# Side-chain substitutions in a minibinder against an oyster protein

This site asks a binder to cover exposed aromatic rings while also satisfying acidic and basic side chains that lie close together on neighboring loops. The target is C3 and PZP-like alpha-2-macroglobulin domain-containing protein 8 from Saccostrea cucullata, and the sequence used may represent a single domain.

Target sequence: SSGSNENINLPPKYRYHYLDDYLTFHSFIIKEKRIKFEVMGCNDAHLILSESRTDSVNAYEIVIGGWKNNQSVIRIDKQGQAMANASHSPLSCNTFKPFWVSWENGTIETGEGKEIGNGKFMKWTDPKPHTVNFIGISSWHTAEAHWKFNKDPYNATFWLGGTDLEHSRHYTNWLPDEPKYPITDGHCIHLSLDRDFRWATDNCTLKRNFICELDTSLVSTNADSG

Starting minibinder, 91 residues: MELLEYSQKPGSAIRDFEFRSPKTGEIFFMFVRRRPDRVTVTAVDEDQNPVNKDDAKELLAAAREVFGDLLPGVTVADIAREMGLTEEDWR

Predicted complex (target, then binder):
């Protein structure tokens, strides 16, 4: 058996980053069974509504602007069977576009707009619904997406870069050299009051599942080969 | 097929792979999942289009070299069947 396998433990760029690690209002979203967000990116903004922090079973995957921004789908489980789709180009490379997703009583709905119910473009009712306890975001391959999540009175803006094994190692390398990374200018996810360990805490949490792209400023989905 | 990345999540019923074809430089993704009643396999290219049979054969062979037993409790035969491969294609 050959030596270290750290290079192969880095997460693929289509791996999910779970929002309970980032949003103080995650439990409110789960209780209300709907989420509003904005995305800026050329293609492939992926959302998963999952029973557990594993993305294997009992999950609904919503792909917004897949296939080079030409189609959206609702899948049963990650990379599973598509149960609904829309032919459209909903994303923009340089402008945040607003979206919402709801999952009340096993009915998954997705729309474009600032208000729940507006601009609905996909709907599917699961005849045997499961619970949704976690929400994750991701992208595809080299795609990058920036996400904004709002809940009055707190708003969270963060960047999540999806990445391959080597991209994630690059993030890790610059993180240790920057324990004084300026988080006061709005570049970090505010899940902790400790300025230094906010950065480390995010990394440690994501590493438990696989090596993830880790960014404490704006969260965007970076689908680096990975 | 050259392995670029693979991953698994503790407690997960999945294996995800990323490979590069040495012949063409193309990137392929393979997602193997164990469900309560079956295994499912999705194999796609960079544009999320399904791979052809020849690429599927190479992907399966390469994935087996990484883990051997791609998911606990799932046979190579089950995975091959989900990829549209016959027994002759992977033996």
């Amino acid at each position: 058996s050959s030596g270290s396998n750290e290079n192969i433990n880095l997460p693929p760029k289509y791996r999910y980053h779970y929002l309970d690690d980032y949003l103080t209002f995650h439990s409110f979203i789960i209780k209300e069974k709907r989420i509003k967000f904005e995305v800026m990116g050329c293609n492939d903004a992926h959302l998963i509504l999952s029973e557990s922090r594993t993305d294997s079973v009992n999950a609904y995957e919503i792909v917004i602007g897949g296939w080079k921004n030409n189609q959206s789908v609702i899948r049963i489980d990650k990379q599973g069977q598509a149960m609904a789709n829309a032919s459209h180009s909903p994303l923009s490379c340089n402008t945040f576009k607003p979206f919402w997703v709801s999952w009340e009583n096993g009915t998954i709905e997705t729309g474009e707009g600032k208000e729940i119910g507006n601009g609905k473009f996909m709907k599917w009712t699961d005849p045997k619904p499961h619970t949704v306890n976690f929400i994750g975001i991701s992208s595809w391959h080299t795609a990058e997406a920036h996400w904004k999540f709002n809940k009055d009175p707190y708003n969270a803006t963060f960047w999540l870069g999806g990445t391959d094994l080597e991209h994630s190692r690059h993030y890790t390398n610059w993180l240790p050299d920057e324990p004084k990374y300026p988080i006061t200018d709005g570049h970090c996810i505010h899940l902790s009051l400790d300025r230094d360990f906010r950065w480390a805490t995010d990394n440690c949490t994501l590493k438990r599942n696989f090596i993830c792209e880790l960014d404490t400023s704006l969260v965007s989905t970076n689908a680096d080969s990975g | 097929m050259e392995l670029l990345e693979y991953s698994q999540k503790p407690g997960s019923a999945i294996r995800d792979f990323e490979f590069r074809s040495p012949k063409t430089g193309e990137i392929f993704f393979m997602f193997v999942r164990r469900r309560p009643d079956r295994v499912t396999v999705t194999a796609v290219d960079e544009d999320q289009n399904p791979v052809n049979k020849d690429d599927a054969k190479e992907l399966l062979a390469a994935a087996r070299e990484v883990f051997g037993d791609l998911l606990p409790g799932v046979t190579v035969a089950d995975i091959a069947r989900e990829m549209g491969l016959t027994e002759e294609d992977w033996r």

All structures and outcomes here are computed rather than measured, so real binding may differ.

The starting binder faces the target with its strands and loops. Its Phe29, Phe31, Val44 and Gln48 gather around target Trp140, while its Asp16 and Arg35 form salt bridges with target Lys78 and Asp77, respectively. Each candidate carries substitutions in the binder and is compared with the baseline, the best design so far.

1. Arg35 to Glu with Gln48 to Phe is expected to give a much weaker binder and is discarded. In the baseline, Arg35 on strand 3 pairs with target Asp77, while loop residue Gln48 hydrogen-bonds to target Asp44 and rests against target Trp67 and Trp140. The candidate cannot be placed reliably, but Glu would plausibly repel the aspartate, and Phe cannot supply the amide's hydrogen bond.

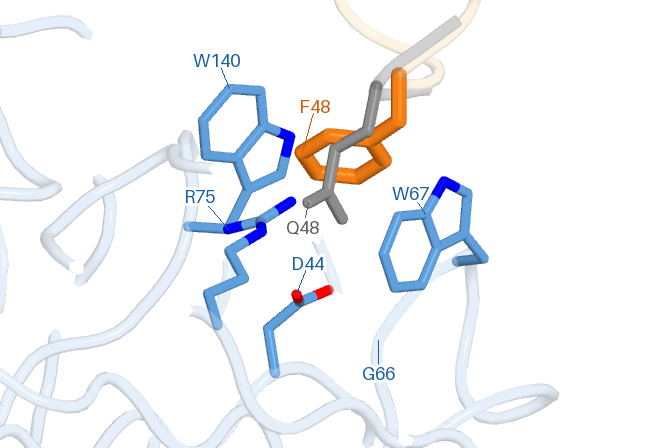
Gln48 to Phe is overlaid on the earlier pose, with the old side chain gray, the new one orange, and target residues including Asp44, Trp67 and Trp140 blue. Only one of the repeated predictions is pictured each time, with dashes for its possible hydrogen bonds; the text goes by what most predictions agree on, which may be fewer bonds.

2. Ser7 to Leu with Ala13 to Glu is computed to be roughly neutral, and the baseline stays. On strand 1, position 7 trades packing against target Pro12 for a glancing contact with target Leu10, while Glu13 in the loop finds no steady partner. The binder shifts, moving its Ile14 from target Ser56 to Asp55 and losing the salt bridge to target Lys78.

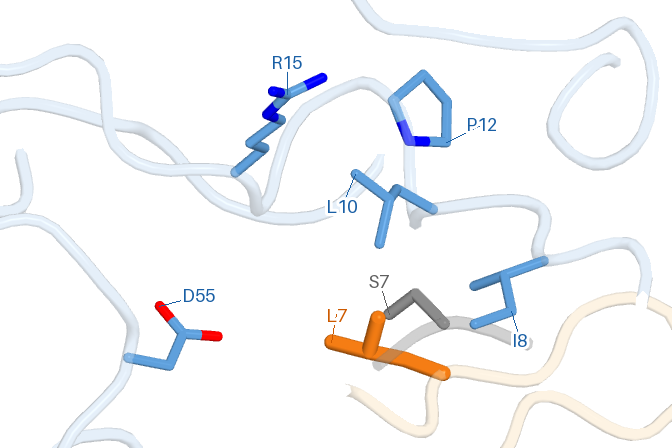
Ser7 to Leu is shown with target Ile8, Leu10 and Pro12.

3. The candidate carrying Glu18 to Asp and Gln48 to Leu is expected to be a weaker binder and is not kept. No dependable binding geometry emerges. The shorter acid on strand 2 may reach target Lys13 less easily, and Leu, though suited to tryptophan neighbors, cannot hydrogen-bond to target Asp44.

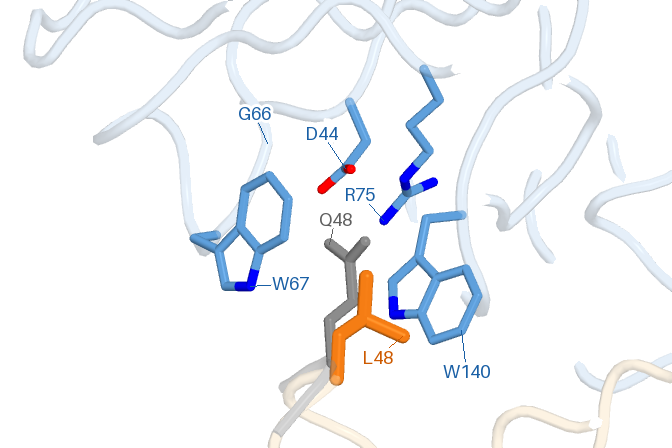
Gln48 to Leu is superimposed on the earlier pose beside target Asp44, Trp67 and Trp140.

4. Ser7 to Pro with Phe29 to Val leaves predicted binding about the same, so neither is adopted. Pro7 makes a backbone hydrogen bond to target Arg15 in place of packing on target Pro12. On strand 3, Val29 still meets target Tyr14 and Trp140 but no longer reaches His141. Contacts with target Ile8 and Lys78 and a hydrogen bond to target His141 also lapse, with little apparent net cost.

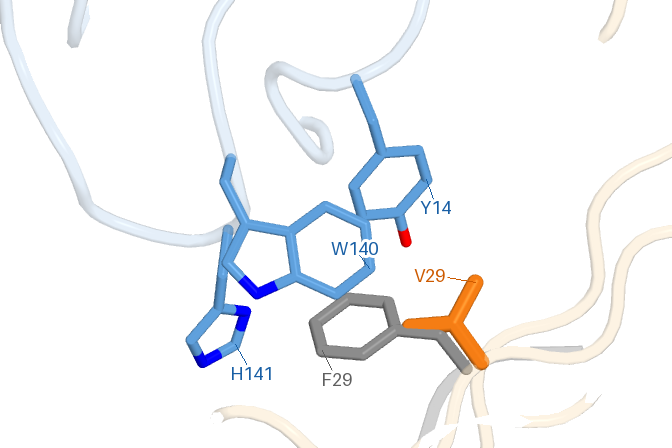
Phe29 to Val appears with target Tyr14, Trp140 and His141.

5. Asp16 to Glu with Asp54 to Glu is computed to be highly favorable and becomes the baseline. Position 16 on strand 2 keeps its salt bridge to target Lys78, though it now lies near the like charge of target Asp55. Position 54 on helix 1 has no steady contact before or after. The pose shifts, and binder Glu5, Ala13 and Arg33 gain polar contacts with target Lys13, Ser56 and Asp77, respectively, while some contacts with target Ile8, Tyr14 and Gln79 disappear. The longer acid at 16 may permit this reseating, although neither substitution is tested alone.

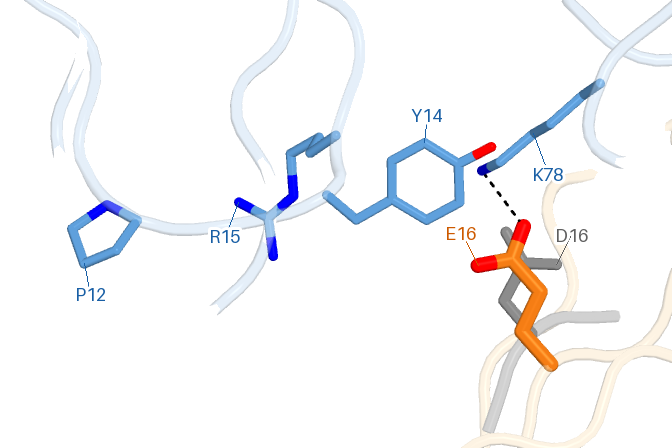
Asp16 to Glu is shown with target Tyr14, Arg15 and Lys78.

6. With Arg33 to Asn and Val44 to Ile, the candidate is expected to be a stronger binder, and both are carried forward. Position 33 on strand 3 gives up its bonds to target Asp77 and Lys78, stays against target Ser56, and now hydrogen-bonds to that residue's backbone. Ile44 on strand 4 meets target Trp140 as Val did. Binder Gly11 gains a backbone hydrogen bond to target Thr54, and binder Ser12 and Ile14 engage target Asp55, suggesting a closer fit along this loop.

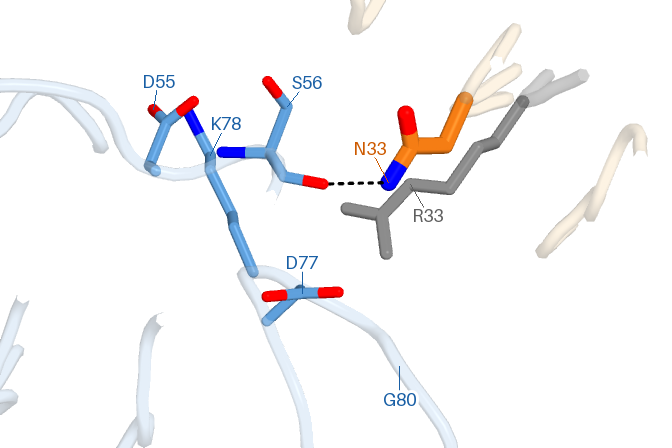
Arg33 to Asn is drawn with target Ser56, Asp77 and Lys78.

7. Glu16 to Leu with Phe29 to Tyr is computed to be strongly unfavorable and is dropped. The complex is too uncertain for new contacts to be read. Leu necessarily forfeits the salt bridge to target Lys78, and Tyr adds a hydroxyl that may fit poorly beside target Trp140 and His141.

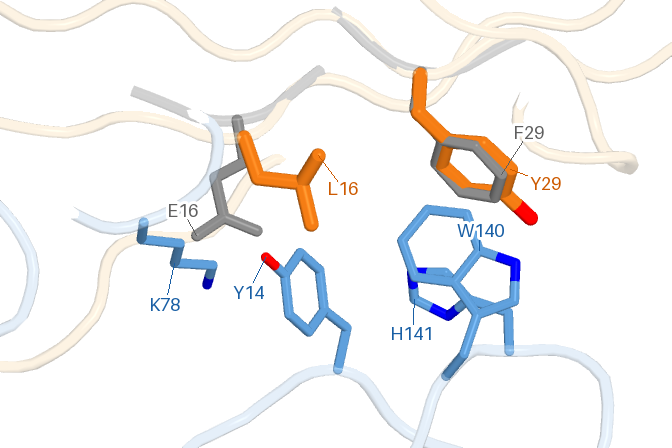
Phe29 to Tyr and Glu16 to Leu are overlaid on the earlier pose with target Tyr14, Lys78, Trp140 and His141.

8. A much weaker binder is expected from Ser12 to Ala with Glu16 to Asp, so the baseline holds. Ala12 touches target Thr54 but lacks the hydroxyl that bonded to target Asp55. Asp16 still pairs with target Lys78 and now meets target Tyr14. Despite new contacts with target Arg15, the binder loop loses its backbone hydrogen bonds to target Thr54 and Ser56. Keeping the salt bridge therefore seems insufficient to hold that loop in place.

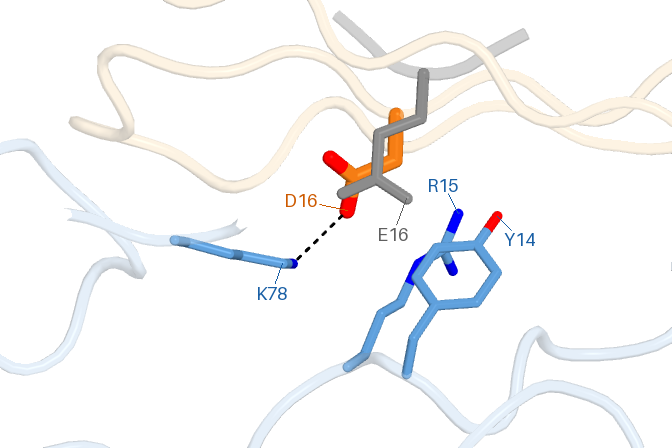
Glu16 to Asp appears with target Tyr14, Arg15 and Lys78.

9. Lys9 to Gln with Arg35 to Tyr is computed to be favorable, and this candidate becomes the baseline. Loop residue Gln9 preserves the hydrogen bond that Lys made to the backbone of target Tyr16 and adds packing against target Arg15. Tyr35 replaces the salt bridge to target Asp77 with a hydrogen bond. Removing positive charge near the target's Arg15 and Lys78 may help, since both positions retain their polar partners.

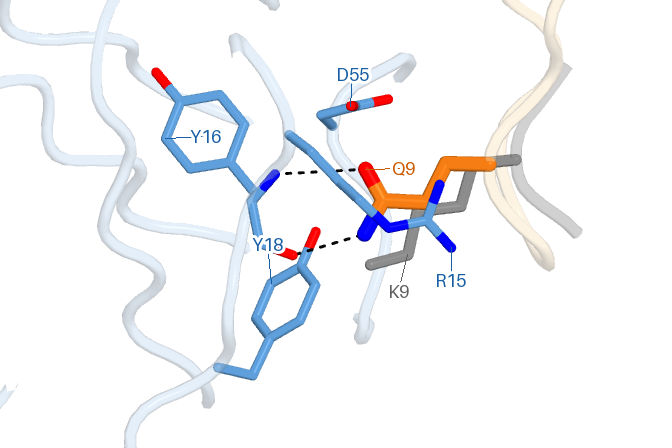
Lys9 to Gln is shown with target Arg15, Tyr16, Tyr18 and Asp55.

10. Phe29 to Trp with Gln48 to Phe is expected to make a far weaker binder and is set aside. No trustworthy pose results. Trp may crowd target Trp140 and His141, while Phe removes the side-chain hydrogen bond to target Asp44, as in candidates 1 and 3.

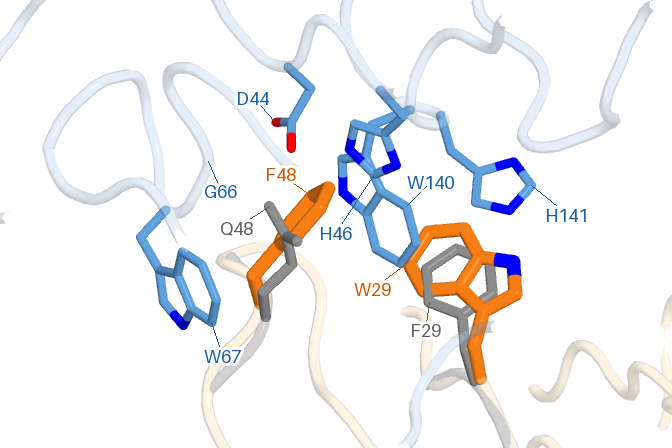
Gln48 to Phe and Phe29 to Trp are placed on the earlier pose with target Asp44, Trp67, Trp140 and His141.

11. The combination of Ile14 to Arg and Phe29 to Tyr is computed to be very unfavorable and is not retained. In the baseline, Ile14 on strand 2 lies against target Asp55, Ser56 and Lys78. The candidate's placement is unresolved, but a long cation may fit badly next to that lysine. Tyr29, shared with candidate 7, could equally be responsible.

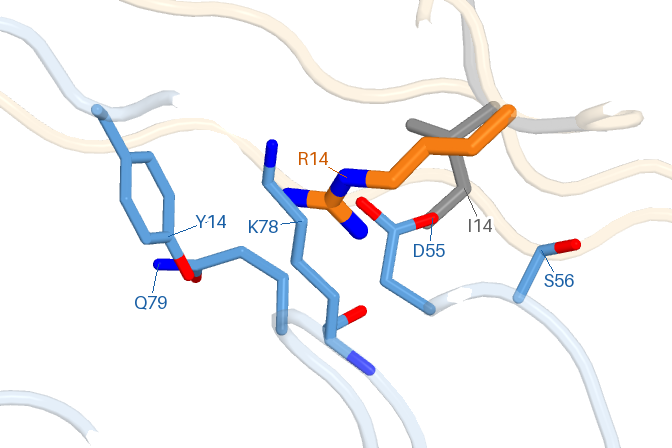
Ile14 to Arg is overlaid on the earlier pose among target Asp55, Ser56 and Lys78.

12. With Gln9 to Pro and Asn33 to Phe, the design is expected to be a much weaker binder, and the baseline stands. The original amides hydrogen-bond to the target backbone at Tyr16 and Ser56, which neither new side chain can do. Pro9 only grazes target Arg15 and Asp55, and Phe33 only brushes target Lys78 and Gln79, so little packing appears to compensate.

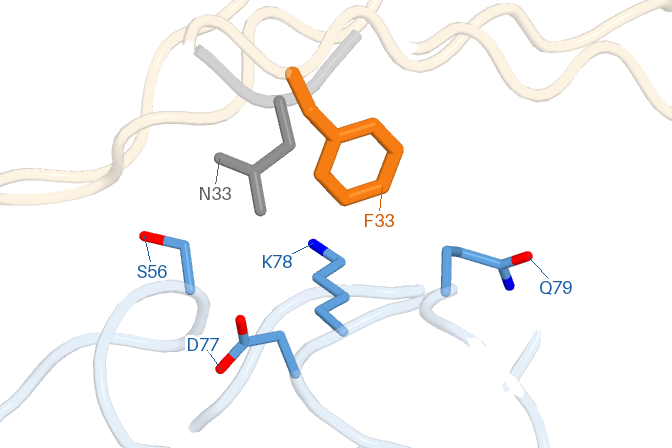
Asn33 to Phe is drawn with target Ser56, Asp77, Lys78 and Gln79.

13. Phe31 to His with Thr42 to Gln is computed to be strongly unfavorable and is discarded. His31 on strand 3 meets target Tyr14, Gln79 and Trp140, just as Phe did. Gln42 on strand 4 still touches target Gln79 but loses the hydrogen bond to its backbone, while binder Glu46 gains contact with target His141. These modest changes do not readily explain so large an effect, though the more polar ring may suit its aromatic neighbors less well.

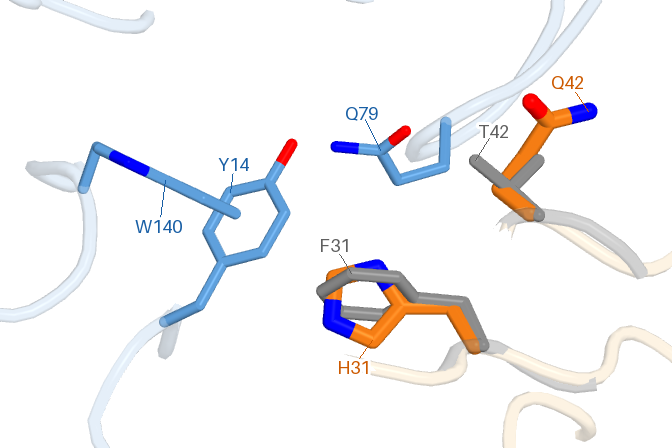
Phe31 to His and Thr42 to Gln are shown with target Tyr14, Gln79 and Trp140, with the old binder superimposed on the new pose.

14. A weaker binder is expected from Gln9 to Arg with Asn33 to Arg, and neither is kept. Position 9 loses target Arg15 and Tyr16 and finds no stable replacement, while position 33 moves its hydrogen bond from the backbone of target Ser56 to that of Lys78. The pose shifts and the contacts with target Thr54 and Asp55 gained in candidate 6 vanish, consistent with Asn33 supporting them.

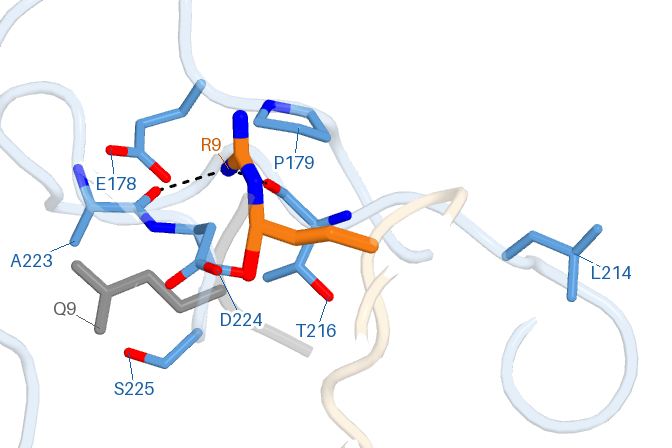
Gln9 to Arg is shown with target Glu178, Pro179, Leu214 and Asp224, with the old binder overlaid on the new pose.

15. Gln9 to Glu with Ile14 to Lys is computed to be highly unfavorable, leaving the baseline in place. Position 9 leaves target Arg15 and Tyr16 for Thr54, and position 14 exchanges its packing for a salt bridge to target Asp77. The binder moves and its loop loses the hydrogen bonds to target Thr54, Asp55 and Ser56. The new ion pair and added contact with target His141 apparently cannot offset these losses.

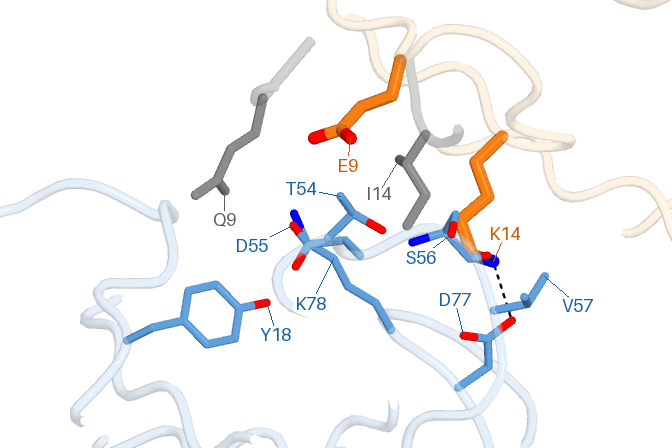
Ile14 to Lys and Gln9 to Glu appear with target Thr54, Asp55, Ser56, Asp77 and Lys78.

16. Gln9 to Tyr with Asn49 to Glu is computed to make little difference and is not adopted. Tyr9 stays against target Arg15 without the hydrogen bond to target Tyr16, so that bond may be dispensable when a ring supplies packing. Loop position 49 only skims target Trp67 with either side chain.

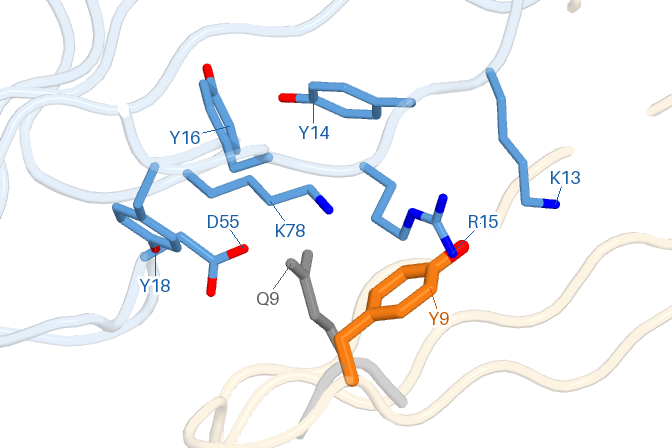
Gln9 to Tyr is drawn with target Arg15, Tyr16 and Tyr18.

17. The candidate with Phe29 to Tyr and Ile44 to Glu is expected to be a far weaker binder and is dropped. Its binding geometry is uncertain. Glu would put a charge where Ile covers target Trp140, probably at a cost in desolvation, and the contribution of Tyr29 again cannot be separated.

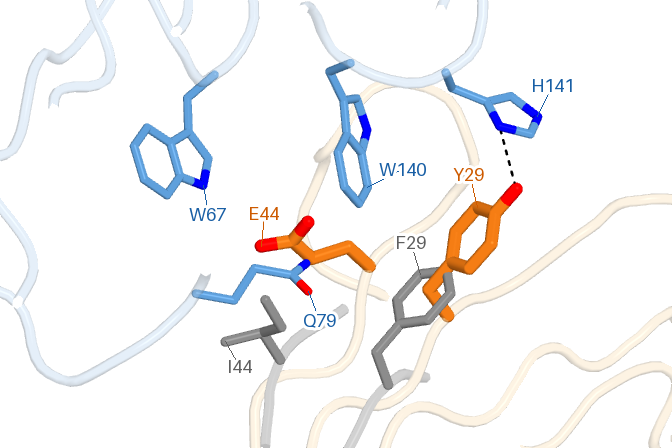
Phe29 to Tyr and Ile44 to Glu are placed on the earlier pose with target Trp67, Gln79, Trp140 and His141.

18. Phe31 to Arg with Glu46 to Asn is computed to be very unfavorable and is not carried forward. No reliable complex is obtained. Loop residue Glu46 bonds to target Trp140 through backbone, which Asn could in principle preserve. The likelier cause is replacing the ring among target Tyr14, Gln79 and Trp140 with a flexible cation.

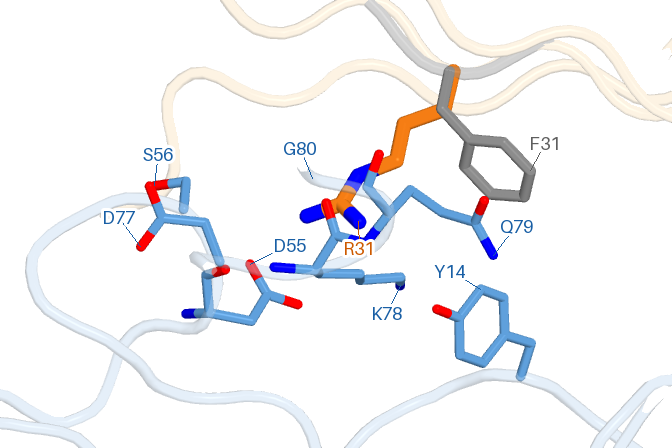
Phe31 to Arg is superimposed on the earlier pose with target Tyr14, Lys78 and Gln79.

The best design overall is candidate 9, which is expected to be a much stronger binder than the start and has a confidently predicted interface. It carries Lys9 to Gln, Asp16 to Glu, Arg33 to Asn, Arg35 to Tyr, Val44 to Ile and Asp54 to Glu.

Final sequence: MELLEYSQQPGSAIREFEFRSPKTGEIFFMFVNRYPDRVTVTAIDEDQNPVNKEDAKELLAAAREVFGDLLPGVTVADIAREMGLTEEDWR

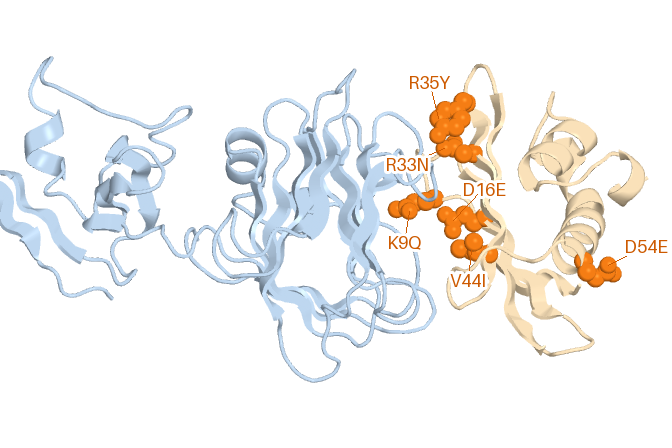
The whole final complex is shown with the target pale blue, the binder pale orange, and side chains that differ from the start as orange spheres.

Because substitutions come in pairs, preferences at single positions remain inferences. Around target Trp140, the predictions favor a nonpolar patch formed by binder Phe29, Phe31 and Ile44, with Val tolerated at 29 in the starting context. At its edges, they favor binder Gln48 bonding to target Asp44 and binder Thr42 bonding to the backbone of target Gln79.

Along the charged loops, they favor Glu over Asp at binder position 16 for target Lys78, and binder Ser12, Ile14 and Asn33 fitted against target Asp55 and Ser56. Neutral side chains serve well nearby: Gln or Tyr at binder position 9 against target Arg15, and Tyr at 35 for target Asp77. The predictions disfavor designs with polar or charged replacements at binder positions 31 and 44, rings larger than Phe at 29, cations at 14, or hydrophobic groups in place of the hydrogen-bonding side chains at 12, 33 and 48.